A nanobody against a putative pre-16S rRNA nuclease

The starting design was a nanobody of 116 residues, set against a putative pre-16S rRNA nuclease from Eubacteriales. Its CDR2 lay mainly against the target's helices, and its CDR3 against neighbouring strands and a loop. The structures and all changes in binding described here were computed, and none was checked by experiment.

Target sequence: MGRIVALDVGDARIGIAVSDPMKIVANPLNTLFRKKTDEDFEEIARIVREQDAELVVCGLPKSMNNQENAQTAKTREFAEKLKSYISVPVKFFDERLTTVSAERALIEGGVRREDRKNVIDKVAATMILQNYLAYIN

Starting nanobody: EVQLVESGGGLVQAGGSLRLFCAASGFTVSSYDTAWLRQAPGKRREWVALILEIGVALYADSVKDRFTISRDNAKNTVSLQMNSLKPEDTAIYFCARQYNGDLDLWGQGTQVTVSS

Modelled complex:
């Protein structure tokens, strides 16, 4: 049984979370600072291999009225190119405003403002993954 | 000698409250993520709440707004405050340490029973 890796794909950063092998709990793994080159995809592929992942889940950012926007298109484009670098499927998971929810959780958890940018993306990825795990159970 | 020990379980009427504690020894709780899970009779173990080493708390939808996970670094404990309890919350509750994407340390569990 492999793990599930979740991605919160942004313009500058990609938040990465991984499940336990039993697919019960999500764990923040890393924040990838994008170089906007093939290196971004190679690094994700390395993580997928190292984690023995069986699936990659990309959060699909849509507006509150479920309309696709420019960020949605960028996420789909990233995921399509990623498929050529990995041997496991990529699924999208429609998620509500996880970046806003992640920032709120950081504030409530007492994370200082200057520290939030270092962790917000992997916390958002963790929220995406935890919601996905709840969906498939 | 690393371990987690749960306490605070018991019998409570629906609508009541309980506070569970997860005491860690042999390591510092604030250096790890800590999860609460539960298992009801005949059901799979399910996630309840997670507190990240950075202090961020996450909750399952079924307990959101009723349960609060917190950490006391001075006492080296993680706790779960459970309010507005329902019979459906009846389960054995476990705390577990999360490290490198694994739940690598588990407590023995504490029984929570909610009577109607």
């Amino acid at each position: 049984m492999g793990r599930i890796v979740a991605l919160d794909v942004g313009d500058a950063r990609i938040g990465i979370a991984v499940s336990d092998p039993m697919k019960i709990v999500a764990n923040p793994l890393n924040t990838l600072f994008r170089k906007k080159t093939d290196e971004d995809f190679e690094e994700i592929a390395r993580i997928v291999r190292e984690q023995d992942a069986e699936l990659v889940v990309c959060g699909l950012p849509k507006s509150m009225n479920n309309q696709e926007n420019a960020q949605t298109a960028k996420t789909r484009e990233f995921a399509e190119k990623l498929k050529s670098y990995i041997s496991v499927p990529v699924k999208f998971f429609d998620e509500r405003l996880t970046t806003v929810s992640a920032e709120r959780a950081l504030i409530e958890g007492g994370v200082r403002r200057e520290d939030r940018k270092n962790v917000i993306d992997k916390v958002a990825a963790t929220m995406i993954l935890q919601n996905y795990l709840a969906y498939i159970n | 000698e690393v371990q987690l020990v749960e306490s605070g379980g018991g019998l409570v009427q629906a609508g009541g409250s309980l506070r569970l504690f997860c005491a860690a020894s042999g390591f510092t709780v604030s250096s790890y993520d800590t999860a609460w899970l539960r298992q009801a009779p005949g059901k799979r173990r399910e996630w309840v709440a997670l507190i990240l080493e950075i202090g961020v708390a996450l909750y399952a939808d079924s307990v959101k707004d009723r349960f609060t996970i917190s950490r006391d670094n001075a006492k080296n404990t993680v706790s779960l405050q459970m309010n507005s309890l329902k019979p459906e919350d009846t389960a054995i509750y476990f705390c577990a340490r999360q490290y490198n994407g694994d739940l690598d340390l588990w407590g023995q569990g504490t029984q929570v029973t909610v009577s109607s």

Residues are numbered sequentially along each chain, not by an antibody scheme. In CDR2, L50 touched target V25, L52 target P28, I54 target V119, V56 target A105 and L106, and L58 target M127. Framework W47 rested on target V25 and Q130. CDR3 added polar bonds to target R3, A26 and N27, and further packing on target V25. This was the first working design.

The first design carried L58→F + L103→F, replacing leucines that touched target M127 and V25 respectively. With these mutations, the modelled complex seemed far more loosely bound. F58 reached target T126 as well as M127, and F103 stayed on target V25. The contacts do not explain the loss, though one or both rings may have fitted poorly.

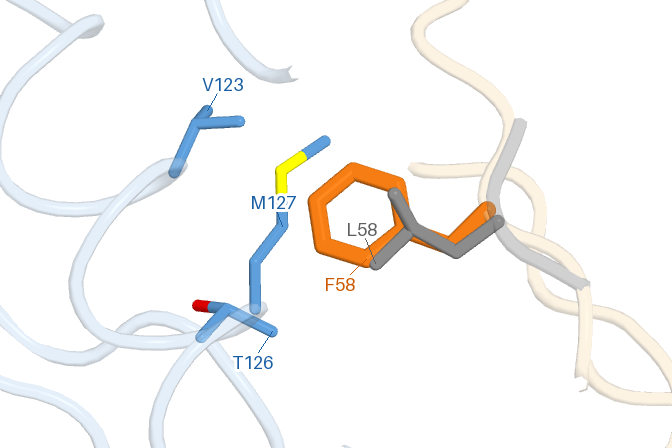
Binder L58→F beside target V123, T126 and M127, with the old side chain gray, the new one orange and target residues blue. Here and below, any dashes link polar atoms that lie close in one sampled model; the description keeps to bonds found in a majority of the models.

L58→G removed the side chain lying against target M127. The model suggested that this greatly hindered recognition of the target. No reliable pose emerged, so new contacts could not be assigned, but the leucine's nonpolar bulk probably helped seat CDR2 on the helix.

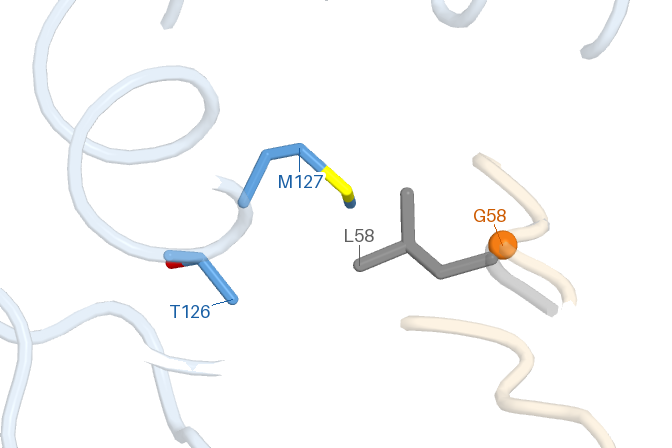
Binder L58→G beside target T126 and M127.

V56→A + Q98→S shortened two side chains. The valine had touched target A105 and L106, while the glutamine had leaned on target V25 and hydrogen-bonded to target N27 and the A26 backbone. The predicted verdict on binding was favorable, and this became the working design. A56 kept both helix contacts, and S98 kept only the bond to target N27. Elsewhere, binder D33 gained a hydrogen bond to target N27, L52 reached target V123, and L58 reached target T126. Smaller residues may have let their neighbours settle closer, though neither mutation can be credited alone.

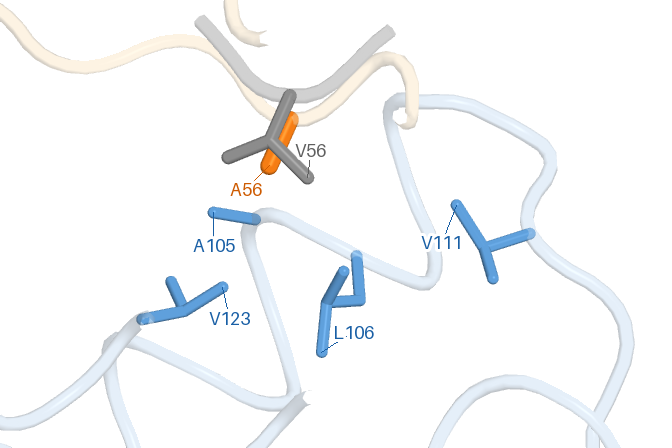
Binder V56→A beside target A105, L106, V111 and V123.

D33→W replaced the CDR1 aspartate now bonded to target N27. Predicted affinity turned out much lower. The tryptophan lay on target P28 instead, and despite new framework contacts, binder L50 lost target V25 and A56 lost target A105. The large ring probably shifted the nanobody's seating.

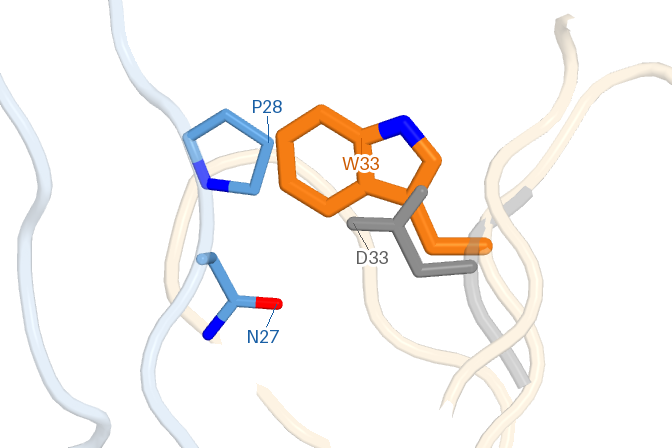
Binder D33→W beside target N27 and P28.

D102→P altered the CDR3 residue that formed a salt bridge with target R3. With proline there, the modelled complex seemed more loosely bound. P102 merely rested against the arginine, binder G101 lost a backbone hydrogen bond to target D20, and binder L50 and L58 lost packing. Proline offers arginine no polar side chain and may also have constrained the loop.

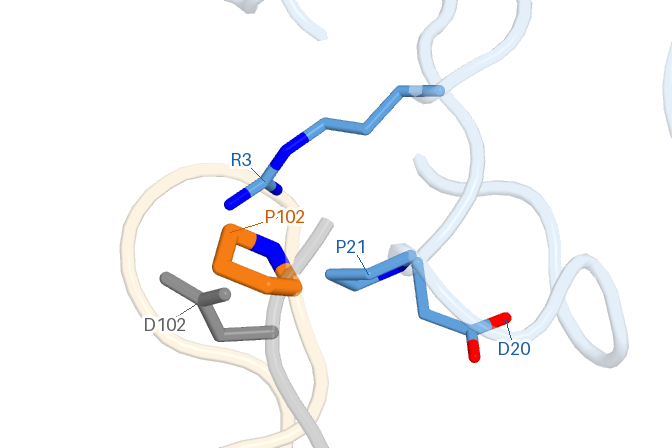
Binder D102→P beside target R3, D20 and P21.

L50→F enlarged the CDR2 residue resting on target V25. The calculations suggested that recognition suffered badly. The phenylalanine touched target P28 instead, which implies that the ring could not occupy the leucine's place beside the valine.

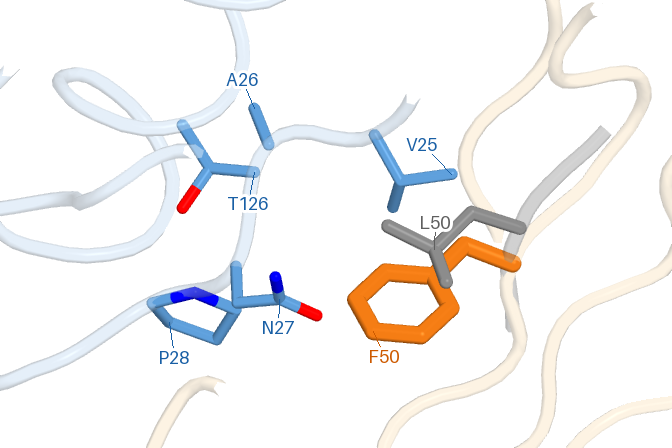
Binder L50→F beside target V25, A26, N27, P28 and T126.

L52→V + S98→E changed a leucine touching target P28 and V123 and the serine bonded to target N27. The computed verdict was strongly unfavorable. V52 no longer reached target V123, and E98 touched target N27 without a hydrogen bond. Binder G101 also lost backbone bonds to target D20 and N27, and L50 left target V25. Shorter reach, a poorly accommodated charge or both could have been responsible.

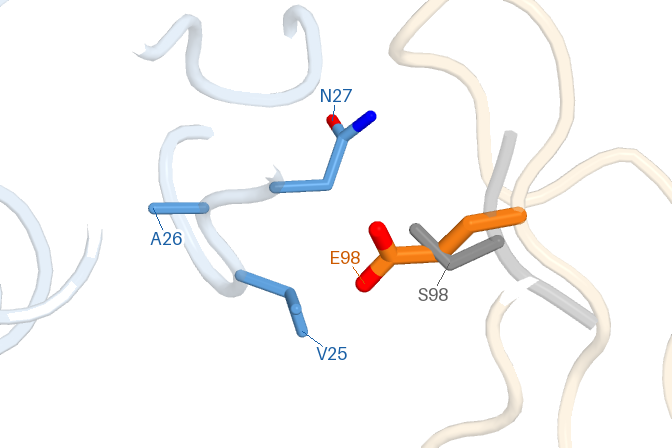
Binder S98→E beside target V25, A26 and N27.

L50→F + S98→Y put aromatic rings in place of the residues contacting target V25 and N27 respectively. Predicted affinity came out lower. Both rings touched target N27, and Y98 also covered target V25. Binder D102 lost its salt bridge and lay near the like charge of target D20. The setback was smaller than with L50→F alone, so the tyrosine may have partly made up for the lost packing.

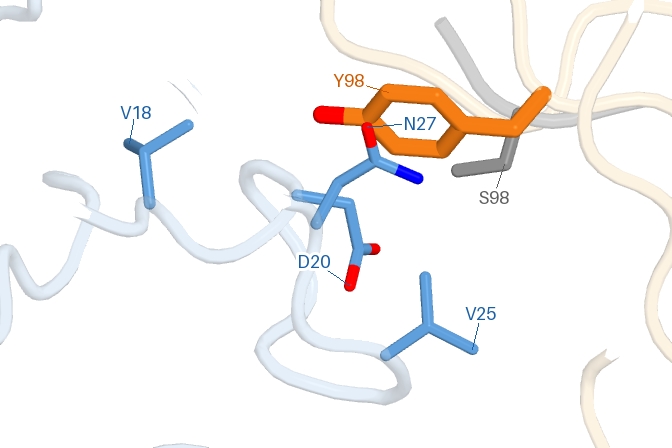
Binder S98→Y beside target V18, D20, V25 and N27.

D33→N + N100→S changed the aspartate bonded to target N27 and a CDR3 asparagine that only grazed target R3, V18, N27, L29 and Q51. The modelled complex seemed about as tightly bound as before, and neither mutation was carried forward. N33 preserved the hydrogen bond, S100 just brushed target R3, and binder G101 lost its bond to target N27. A charge at binder position 33 appeared dispensable.

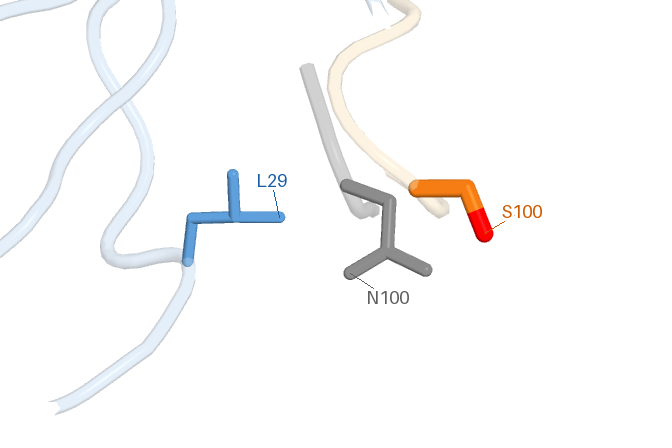
Binder N100→S beside target L29.

A56→F placed a ring where alanine met target A105 and L106. The model suggested that this severely hindered recognition. F56 kept those contacts and reached target V123, but binder L52 lost that same residue, and binder D33 and G101 lost their bonds to target N27. Bulk against the helix probably propped other parts of the interface away.

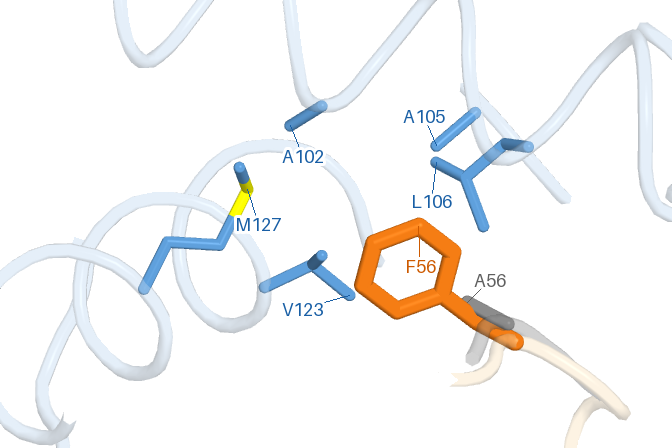
Binder A56→F beside target A102, A105, L106, V123 and M127.

I54→R + D102→N replaced an isoleucine nestled among target L106, V111 and V119, together with the aspartate paired with target R3. The predicted verdict was heavily unfavorable, and the nanobody could not be placed with confidence. A charge in that nonpolar patch is a plausible cause, although the arginine was never tried alone.

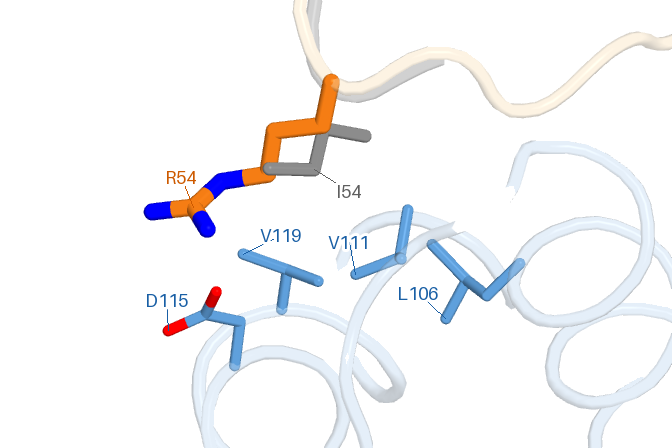
Binder I54→R, laid onto the earlier design's pose, beside target L106, V111, D115 and V119.

D33→N + D102→N turned the aspartates facing target N27 and R3 into amides. Predicted affinity turned out higher, and the working design took both mutations. N33 hydrogen-bonded to target N27 and N102 to target R3, while binder G101 lost its backbone bonds to target D20 and N27. Since D33→N had appeared in a neutral pair, D102→N may have mattered more, perhaps by keeping a polar link while removing negative charge near target D20. No design isolated its effect.

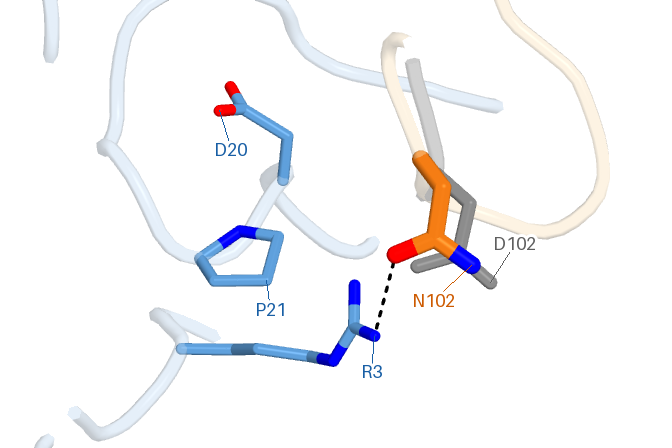
Binder D102→N beside target R3, D20 and P21.

A56→I + L103→I changed the alanine on target A105 and L106 and the leucine on target D20, I24 and V25. With both isoleucines, the modelled complex seemed more loosely bound. I56 added target V111, but I103 lost target I24, and binder L52 again lost target V123. This echoed the apparent crowding by F56, though the altered branching at binder position 103 could also have contributed.

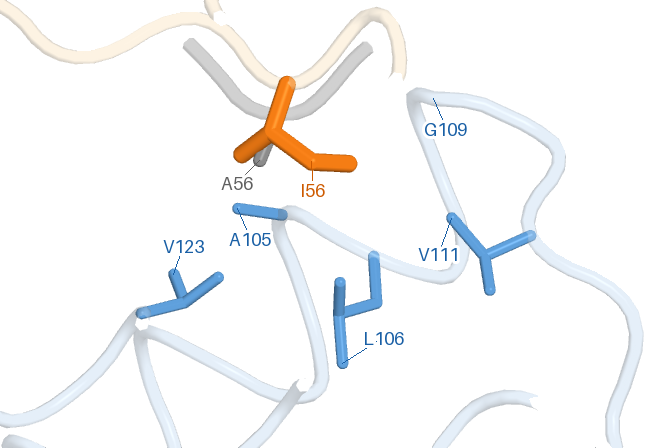
Binder A56→I beside target A105, L106, G109, V111 and V123.

N33→Y + G101→H replaced the asparagine bonded to target N27 and the glycine whose backbone bonded to target R3. The calculations pointed to poorer recognition. Y33 lay against target N27 and P28 without a hydrogen bond, while H101 kept the backbone bond and touched target V18 and N27. As with tryptophan, a ring at binder position 33 may have been too large, but the histidine's share is unknown.

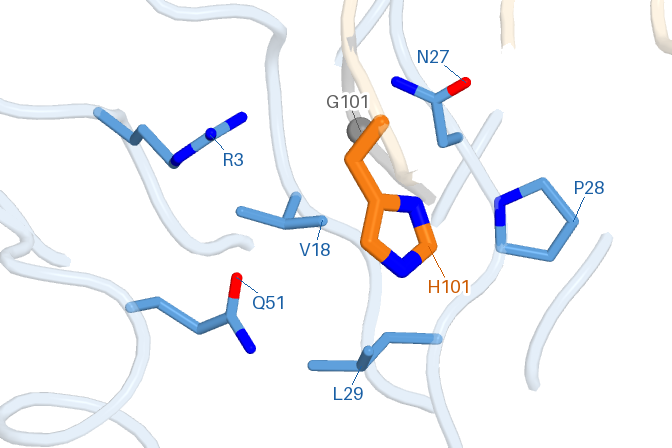
Binder G101→H beside target R3, V18, N27, P28, L29 and Q51.

L52→W enlarged the leucine spanning target P28 and V123. The computed verdict was strongly unfavorable. The tryptophan kept both contacts and added target T126 and M127, while binder L58 traded target T126 for Q130. The ring probably intruded on surface that its neighbour already covered well.

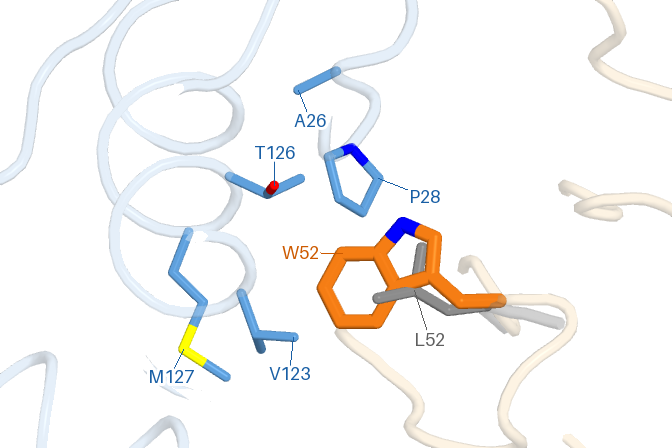
Binder L52→W beside target A26, P28, V123, T126 and M127.

G101→A added a methyl group to the glycine whose backbone bonded to target R3. Predicted affinity came out higher, and the mutation joined the working design. A101 retained that bond and rested against target N27, although binder N33 lost its hydrogen bond there. The methyl may have filled a small gap or steadied CDR3 enough to outweigh the loss.

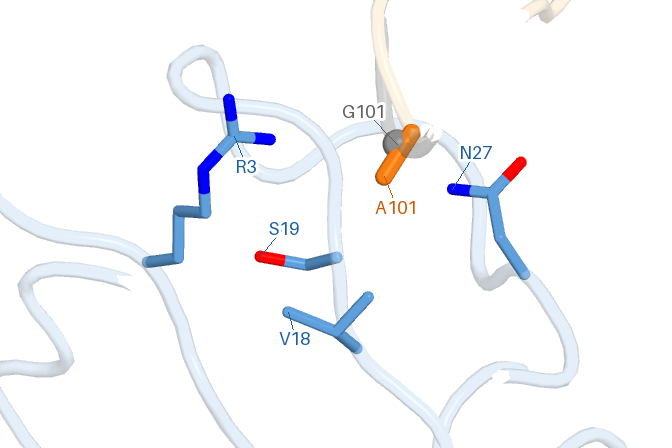
Binder G101→A beside target R3, V18, S19 and N27.

The best design therefore carried D33→N + V56→A + Q98→S + G101→A + D102→N. It was predicted to bind far better than the starting nanobody, and its interface was modelled with confidence.

Final nanobody: EVQLVESGGGLVQAGGSLRLFCAASGFTVSSYNTAWLRQAPGKRREWVALILEIGAALYADSVKDRFTISRDNAKNTVSLQMNSLKPEDTAIYFCARSYNANLDLWGQGTQVTVSS

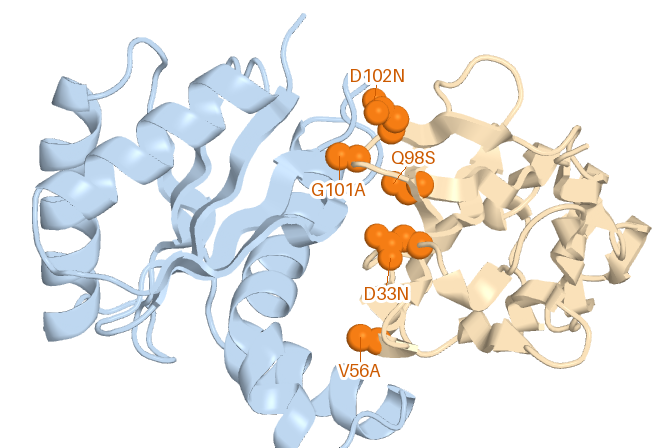
The whole final complex, with the target pale blue, the binder pale orange and the side chains that differ from the start as orange spheres.

Against this target, the predictions favor a closely fitted aliphatic surface beside a compact, uncharged polar one. Binder L50 and L103 cover the target loop around V25, L52 spans target P28 and V123, I54 sits among target L106, V111 and V119, and L58 covers target T126 and M127. Alanine suits binder position 56, close against the helix. Around target R3 and N27, the favored combination is asparagine at binder positions 33 and 102, serine at 98 and alanine at 101, with no salt bridge required.

The predictions argue against aromatic rings at binder positions 33, 50, 52 and 56, glycine at 58 and proline at 102. Arginine at 54, glutamate at 98 and the other replacements for leucines 52, 58 and 103 are suspect only through paired mutations. Larger side chains often touched more of the target while their neighbours lost contact, so the predictions favor modest changes that leave the CDR2 packing intact.